# A nanobody against an archaeal FERM domain-containing protein

The target is a FERM domain-containing protein from an unclassified Candidatus Bathyarchaeota archaeon, and the chain used here may be just one domain of it. The site combines a largely hydrophobic helical surface with neighbouring loops that offer glycine backbone and polar side chains.

Target sequence: MSKIKIAVPTRGDKGLEDYVSNVFGRSEKFTIIEVADGSVVNVDVVKNPAASYKHGTGPIVVKMLTDMGVTAVAAREFGLGVSILLEQNKIKKFKVEAESQVKEIVNKILEELGA

Starting nanobody: QVQLVESGGGLVQAGGSLRLSCAASGFTEDIDTMNWFRRAPGKEREFVAAILLGVGSTFYTDSVQGRFTISRDHAKNTVSLQMNSLRPEDTAVYYCAAEVETPEGIEIYWGQGTRVTVSA

All structures and binding outcomes here come from computational prediction, not from measurement. Residues are numbered sequentially along each chain, without an antibody numbering scheme.

At the start, the nanobody's CDR2 lies against target Pro59 and Leu85, while its framework residues Phe37 and Phe47 cover target Leu80 and Ile84. CDR3 follows the target from Glu77 to Gly81 and reaches Arg26, and CDR1 meets target Arg26 and His55. Each mutant is built from and compared with the template, meaning the best design so far.

## The helical surface and the approach to target Arg26

The first mutant is p.Ile31Glu + p.Phe59Trp. Binder Ile31, in CDR1, only grazes target His55, while Phe59, in CDR2, rests on target Leu85. Predicted binding is weaker, and the template stays. The mutant has no reliable pose to inspect. The larger indole may fit poorly against the helix, or the new charge may be unwelcome, but the two effects cannot be separated.

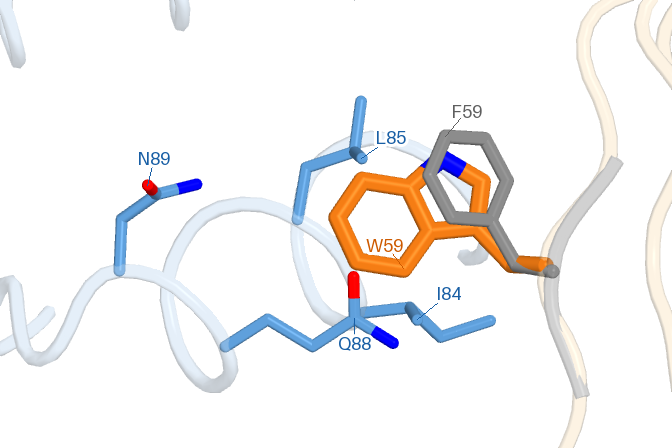
The p.Phe59Trp substitution is overlaid on the template's pose, with the old side chain gray, the new one orange, and target Ile84, Leu85, Gln88 and Asn89 blue. Only one of the repeated predictions is pictured each time, with dashes for its possible hydrogen bonds; the text goes by what most predictions agree on, which may be fewer bonds.

In CDR3, p.Glu99Lys + p.Glu101Asp changes two acidic residues. Binder Glu99 lies against target Gly79 and Leu80 and hydrogen-bonds to the backbone of Leu80 and Gly81, while binder Glu101 forms a salt bridge with target Arg26. The pair makes predicted binding much weaker and is dropped, with no dependable placement on the target. A carboxylate suits the exposed amide groups at the start of a helix, whereas lysine's side chain cannot accept their hydrogen bonds. That is a plausible cause, though the shorter reach of Asp101 could also matter.

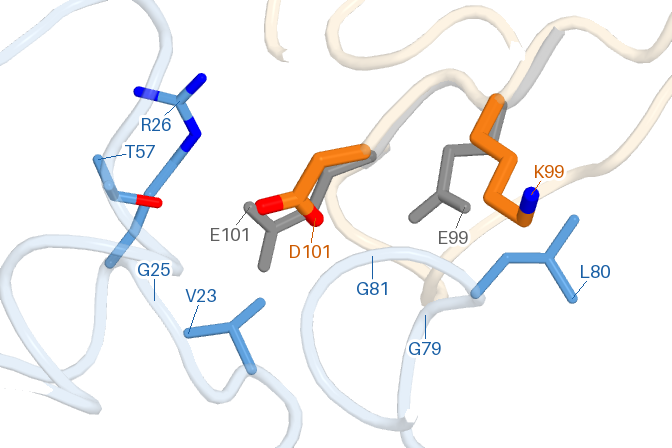
The p.Glu99Lys + p.Glu101Asp mutant is laid onto the template's pose, near target Arg26, Gly79, Leu80 and Gly81.

With p.Leu52Gln + p.Ile108Thr, two aliphatic side chains become polar. Binder Leu52 in CDR2 touches target Pro59, and Ile108 in CDR3 touches target Leu80. This mutant is predicted to bind more weakly and is set aside. Its pose is uncertain, so poorer hydrophobic cover is only an inference, and either position could be responsible.

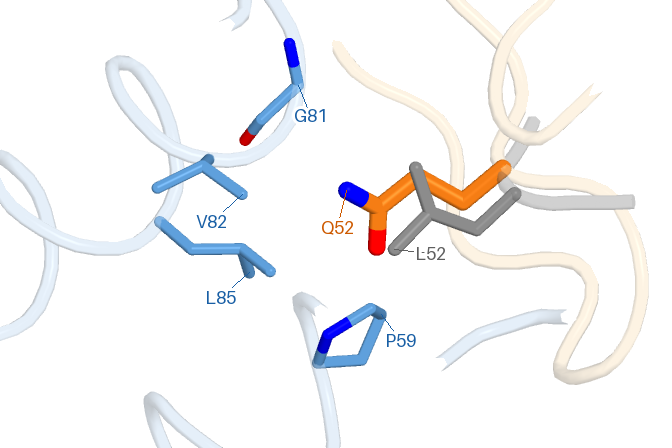
The p.Leu52Gln substitution is shown with target Pro59, Gly81, Val82 and Leu85.

## The rim around target His55 and Glu77

The single substitution p.Gly54Arg adds a long side chain where CDR2 just brushes target His55 and Gly56. Predicted binding is essentially unchanged, so the template keeps its glycine. Arg54 lies against both residues and hydrogen-bonds to His55, which binder Asp30 now touches too. However, the binder loses the Glu29 backbone bond to target His55, the Asp32 salt bridge to target Arg26 and the Leu52 contact with target Pro59. The gains and losses appear to cancel.

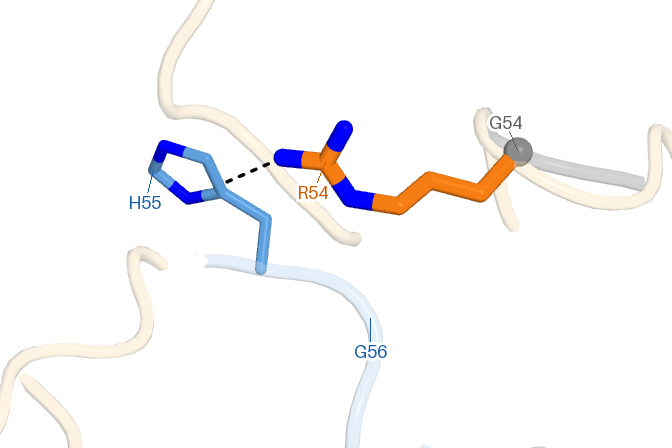
The p.Gly54Arg substitution is shown beside target His55 and Gly56, with the template laid onto the mutant's pose.

Next, p.Glu104Asp shortens a CDR3 residue that has only marginal contact with target Arg76 and Glu77. Modelled binding stays about level, and the substitution is not kept. Asp104 still skims Arg76, which suggests that the length of an acid this peripheral matters little.

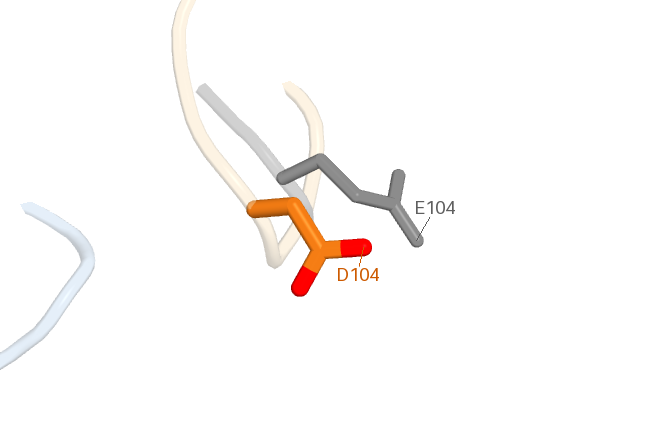
The p.Glu104Asp substitution is shown with no target residue near enough to draw.

The mutant p.Glu29Leu + p.Ile31Asn + p.Glu101Trp alters CDR1 and CDR3 together. Binder Glu29 bonds to target His55 through its backbone, Ile31 grazes the same histidine, and Glu101 pairs with target Arg26. The result is weaker predicted binding, and the template is retained. No trustworthy pose emerges. Tryptophan cannot make the salt bridge, which offers one explanation, but the CDR1 substitutions may contribute.

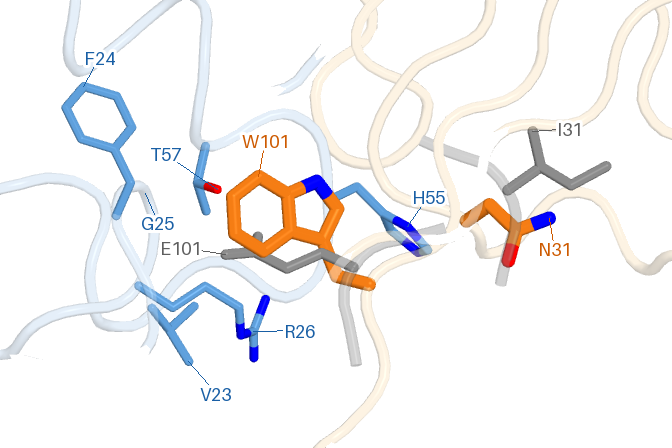
The p.Ile31Asn and p.Glu101Trp substitutions appear with target Val23 to Arg26, His55 and Thr57.

In p.Glu104Asp + p.Ile108His, the shortened acid near target Arg76 and Glu77 is combined with a replacement for the isoleucine on target Leu80. There is little difference in predicted binding, and neither is carried forward. Asp104 again skims Arg76, and His108 finds no stable contact. Binder Glu99 also loses its bond to target Gly81, and binder Ile106 leaves target Gly79. The contacts do not explain why these losses cost so little, but Ile108 seems dispensable in this template.

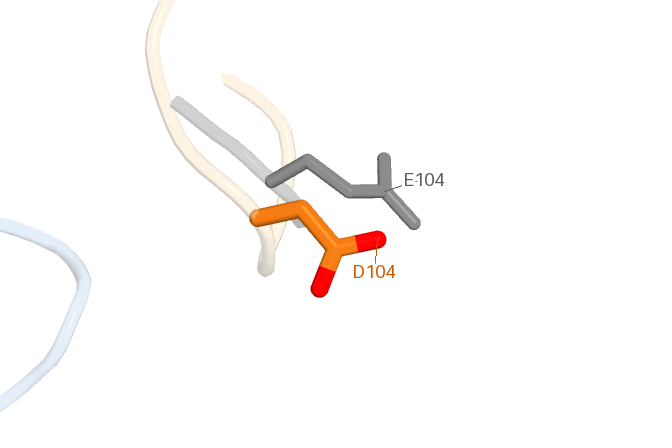
The p.Glu104Asp substitution of this double mutant is shown, with no target residue within drawing range.

## The surface between target Pro59 and Leu80

The mutant p.Leu52Phe + p.Glu99Asp enlarges one side chain and shortens another. Binder Leu52 sits on target Pro59, while Glu99 lies against target Gly79 and Leu80 and bonds to the backbone of Leu80 and Gly81. Predicted binding is much stronger, and this mutant becomes the template.

Phe52 spans target Gly58, Pro59, Gly81, Val82 and Leu85, and Asp99 preserves the glutamate's contacts. Binder Asp32 exchanges its salt bridge with target Arg26 for a hydrogen bond to the Gly56 backbone. Binder Ser57 meets target Pro59, while Ile106 loses its backbone bond to target Glu77. The ring probably fills space left open by the target's glycines, and the shorter acid may allow a closer approach, but neither substitution is isolated here.

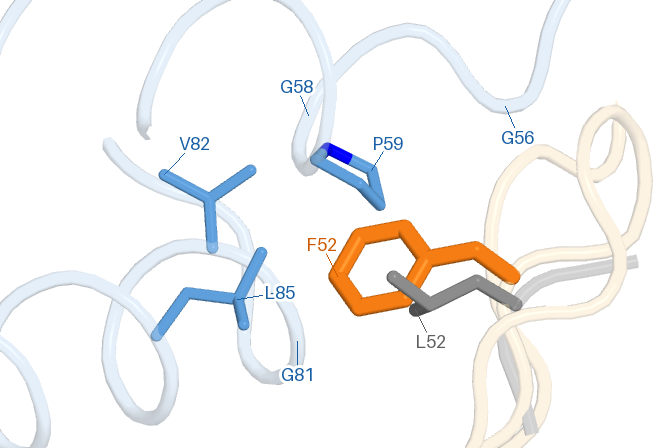
The p.Leu52Phe substitution is shown among target Gly56, Gly58, Pro59, Gly81, Val82 and Leu85.

On this template, p.Ile31Glu + p.Ile108Phe replaces the isoleucines that graze target His55 and rest on target Leu80, respectively. Binding is predicted to weaken, so both isoleucines stay. Glu31 remains marginal, while Phe108 spreads across target Glu77, Gly79 and Leu80. Other new contacts reach target Phe24, Thr57 and Gln88, but binder Phe52, Val55 and Ser57 lose theirs with target Gly58, Ile60 and Pro59, respectively. Loosening CDR2 may outweigh the gains. Glu31 has also now appeared in two mutants with weaker predicted binding, though never alone.

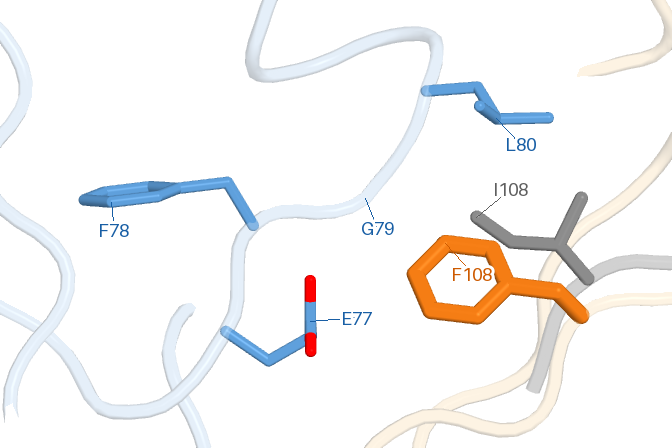
The p.Ile108Phe substitution is shown against target Glu77, Phe78, Gly79 and Leu80.

## CDR1 and the backbone around target Gly56

The substitution p.Asp32Phe puts an aromatic ring where the binder hydrogen-bonds to the backbone of target Gly56. Predicted binding weakens sharply, and the aspartate is kept. Phe32 makes only glancing contact with target His55 and Gly56, while binder Phe52 loses target Val82 and binder Ile106 loses target Phe78. Replacing this small polar anchor seems to disturb packing well beyond CDR1.

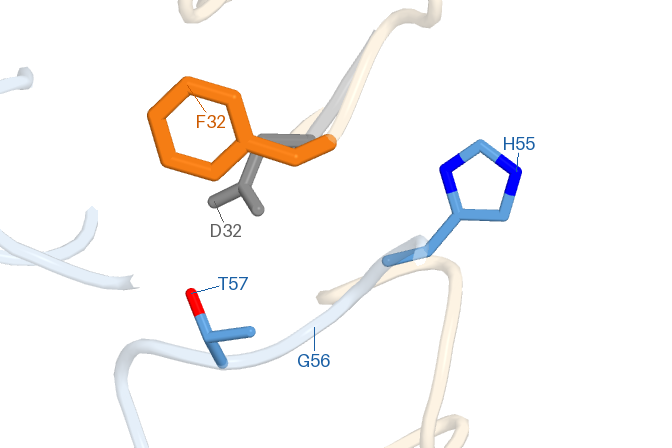
The p.Asp32Phe substitution is shown beside target His55, Gly56 and Thr57.

With p.Asp32Tyr, the same aspartate on target Gly56 gives way to a ring bearing a hydroxyl. This mutant is also predicted to bind much more weakly and is not kept. Yet Tyr32 lies along target His55 to Gly58, hydrogen-bonding to Thr57 and to the backbone of Thr57 and Gly58, and binder Asp30 gains a bond to His55. Meanwhile, binder Phe52, Val55 and Ser57 lose target Val82, Ile60 and Pro59, respectively. The ring may make its own contacts at the expense of CDR2, or the missing charge may matter. A well-connected side chain does not guarantee a better interface.

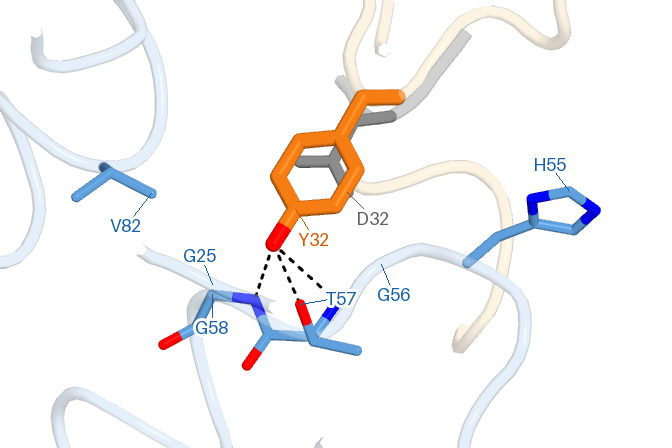
The p.Asp32Tyr substitution appears with target Gly25, His55 to Gly58, and Val82.

The mutant p.Asp32Asn + p.Phe52Leu swaps the acid on target Gly56 for a similarly sized amide, and restores leucine where the ring spans target Pro59, Leu85 and their neighbours. Much weaker predicted binding follows, leaving the template as it is. Asn32 only skirts target His55 to Gly58, and Leu52 reaches just Pro59 and Leu85. Binder Glu101 gains a bond to the target Arg26 backbone, but Val55 and Ser57 lose packing, and Asp99 loses its bond to target Gly81. All three replacements of Asp32 are consistent with a need for its charge, although here the loss of Phe52 could account for much of the effect.

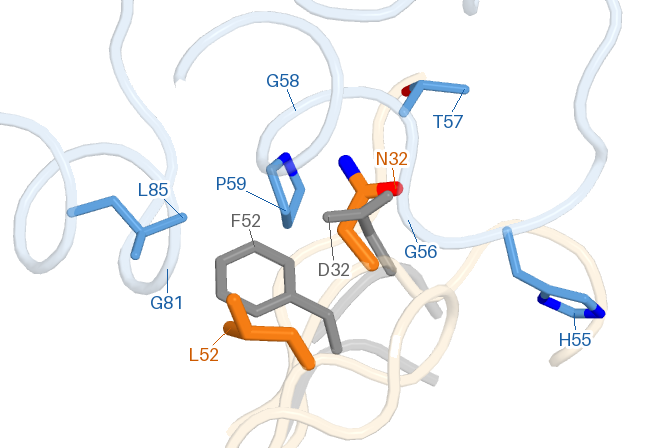
The p.Asp32Asn + p.Phe52Leu pair is shown with target His55 to Pro59, Gly81 and Leu85.

## CDR2 on target Leu85, and the flanking loops

The substitution p.Phe59Leu trims the binder side chain resting on target Leu85. It gives stronger predicted binding and enters the template. Leu59 contacts target Ile84, Leu85 and Gln88. Binder Val55 gains a backbone-to-backbone bond with target Gly56 and Asp32 settles against target His55, though Phe52 leaves target Gly58. A branched aliphatic side chain probably fits among the helix's side chains better than a flat ring does.

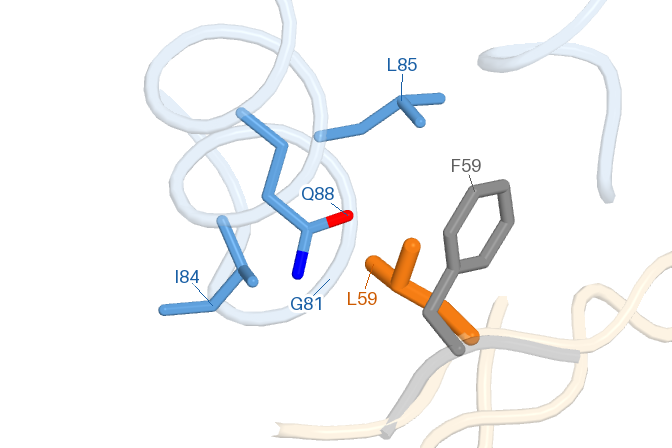
The p.Phe59Leu substitution is shown against target Gly81, Ile84, Leu85 and Gln88.

Next comes p.Ser57Leu + p.Pro103Arg + p.Ile106Leu. In the current template, binder Ser57 touches target Pro59, Pro103 brushes target Asn22 and Val23, and Ile106 lies along target Glu77 to Gly79, again with a backbone bond to Glu77. Predicted binding strengthens, and all three are carried forward.

Leu57 bridges target Pro59 and Leu85, Arg103 only grazes Val23 and Arg26, and Leu106 keeps the packing without the backbone bond. Binder Asn35 gains contact with target Leu80. Binder Asp32 returns to its salt bridge with target Arg26, leaving His55 and Gly56, and Phe52 also loses contact with Gly56. Wider hydrophobic cover by Leu57 is an attractive explanation, but its share is unknown.

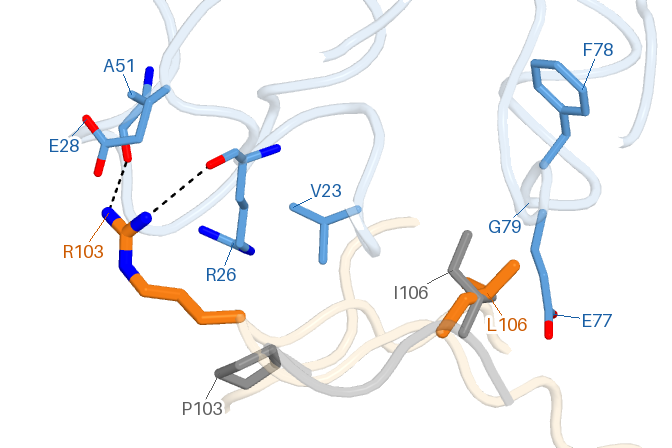
The p.Pro103Arg and p.Ile106Leu substitutions appear with target Val23, Arg26 and Glu77 to Gly79.

The mutant p.Asp99Phe + p.Glu101Gly + p.Glu104Asp changes three CDR3 acids. Binder Asp99 bonds to the backbone of target Leu80 and Gly81. Glu101 now touches target Val23, bonds to the backbone of Phe24 and Gly25, and uses its own backbone to bond to Arg26. Glu104 merely skims target Asn22 and Val23. Modelled binding is far weaker, and the mutant is discarded. No reliable pose is found, but since p.Glu104Asp alone was neutral earlier, the likely cause is the loss of one or both backbone-binding carboxylates.

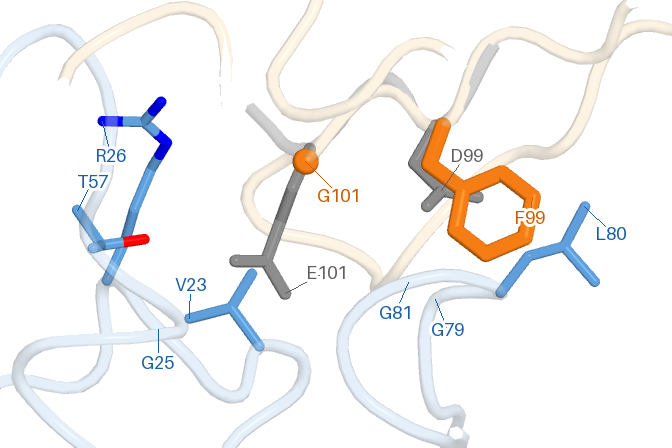
The p.Asp99Phe and p.Glu101Gly substitutions are overlaid on the template's pose, near target Val23, Gly25, Arg26 and Gly79 to Gly81.

In p.Ile31Pro + p.Leu53Val, the outgoing Ile31 has a backbone bond to target His55, while Leu53 has no persistent target contact. Predicted binding hardly moves, and the template stands. Pro31 only brushes His55, but binder Val53 and Asp30 now lean on it. At target Gly81, binder Thr33 gains contact as Asn35 loses a hydrogen bond. These exchanges seem to balance.

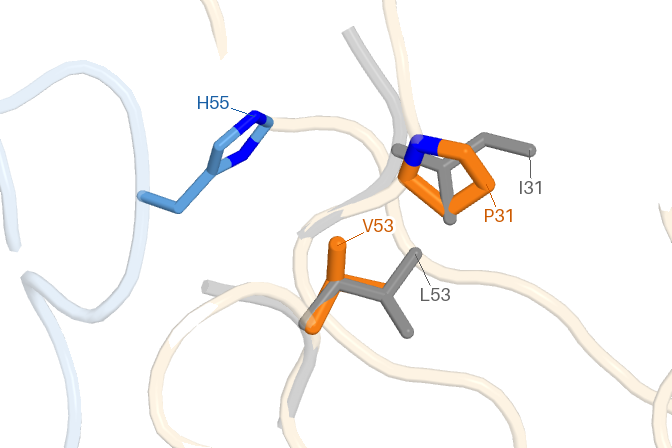
The p.Ile31Pro + p.Leu53Val pair is shown around target His55.

The mutant p.Phe52Arg + p.Leu59Ile changes the ring covering target Pro59, Gly81, Val82 and Leu85, along with the leucine on target Ile84 and Leu85. The prediction is for much weaker binding, so neither is kept. The pose is unresolved. Burying a charge on this nonpolar patch is the likelier problem, though isoleucine's different branching may add to it.

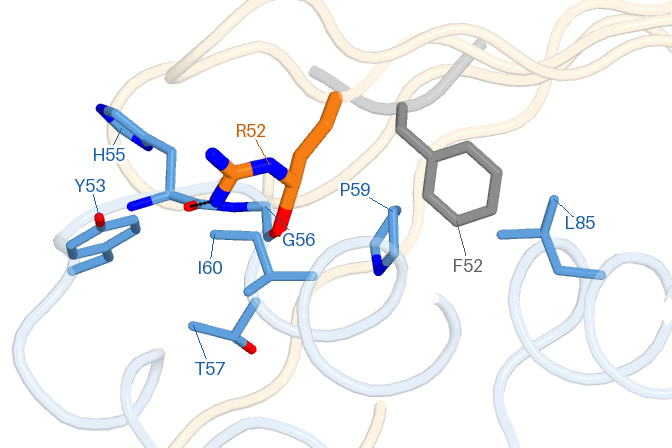
The p.Phe52Arg substitution is shown with target His55, Gly56, Thr57, Pro59, Ile60 and Leu85.

The reversion p.Leu59Phe returns a ring to the binder position lying on target Ile84 and Leu85. Predicted binding is weaker, and leucine stays. Phe59 touches target Leu85 and Gln88 but not Ile84, and binder Leu57 loses Leu85, although Asp32 regains its bond to target Gly56. The ring may crowd its neighbour, and the result agrees with the earlier preference for leucine here.

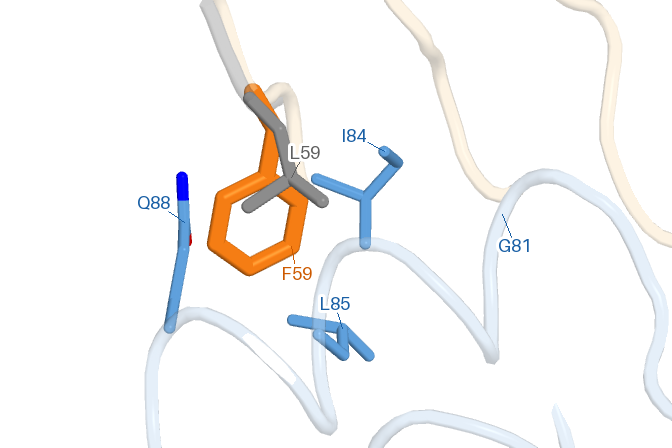
The p.Leu59Phe substitution is shown beside target Gly81, Ile84, Leu85 and Gln88.

## The interface as a whole

The best design carries p.Leu52Phe + p.Ser57Leu + p.Phe59Leu + p.Glu99Asp + p.Pro103Arg + p.Ile106Leu. Its predicted binding is much stronger than that of the starting nanobody, and its interface is modelled with confidence.

Final nanobody: QVQLVESGGGLVQAGGSLRLSCAASGFTEDIDTMNWFRRAPGKEREFVAAIFLGVGLTLYTDSVQGRFTISRDHAKNTVSLQMNSLRPEDTAVYYCAADVETREGLEIYWGQGTRVTVSA

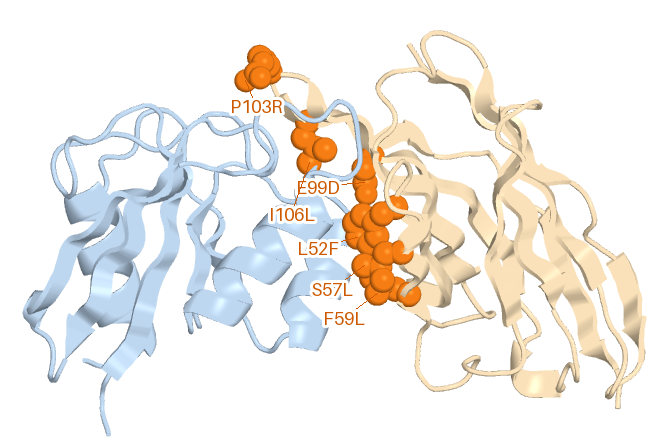
The final complex is shown with the target pale blue, the binder pale orange and the side chains that differ from the start as orange spheres.

The predictions favor a closely fitted hydrophobic surface over target Pro59 and the helix from Leu80 to Leu85. In the binder, that means an aromatic ring at 52 and leucines at 57 and 59, although only the preference at 59 was tested alone. Binder Asn35, Phe37, Ile108 and Trp110 surround target Leu80, Phe47 covers target Ile84, and Leu106 follows target Glu77 to Gly79.

Around that surface, they favor acidic side chains on the binder: Asp99 for the backbone of target Leu80 and Gly81, Glu101 for the backbone of target Phe24 and Gly25, and Asp32 for target Arg26 or Gly56. Binder positions 53, 54 and 104 tolerate the substitutions tried, without predicted benefit. The changes to avoid are aromatic rings at 32 or 59 and, on the less direct evidence of combined substitutions, polar or charged residues at 52 and loss of the acids at 99 and 101. Extra contacts at the rim are not expected to help when they loosen CDR2 from the helical surface.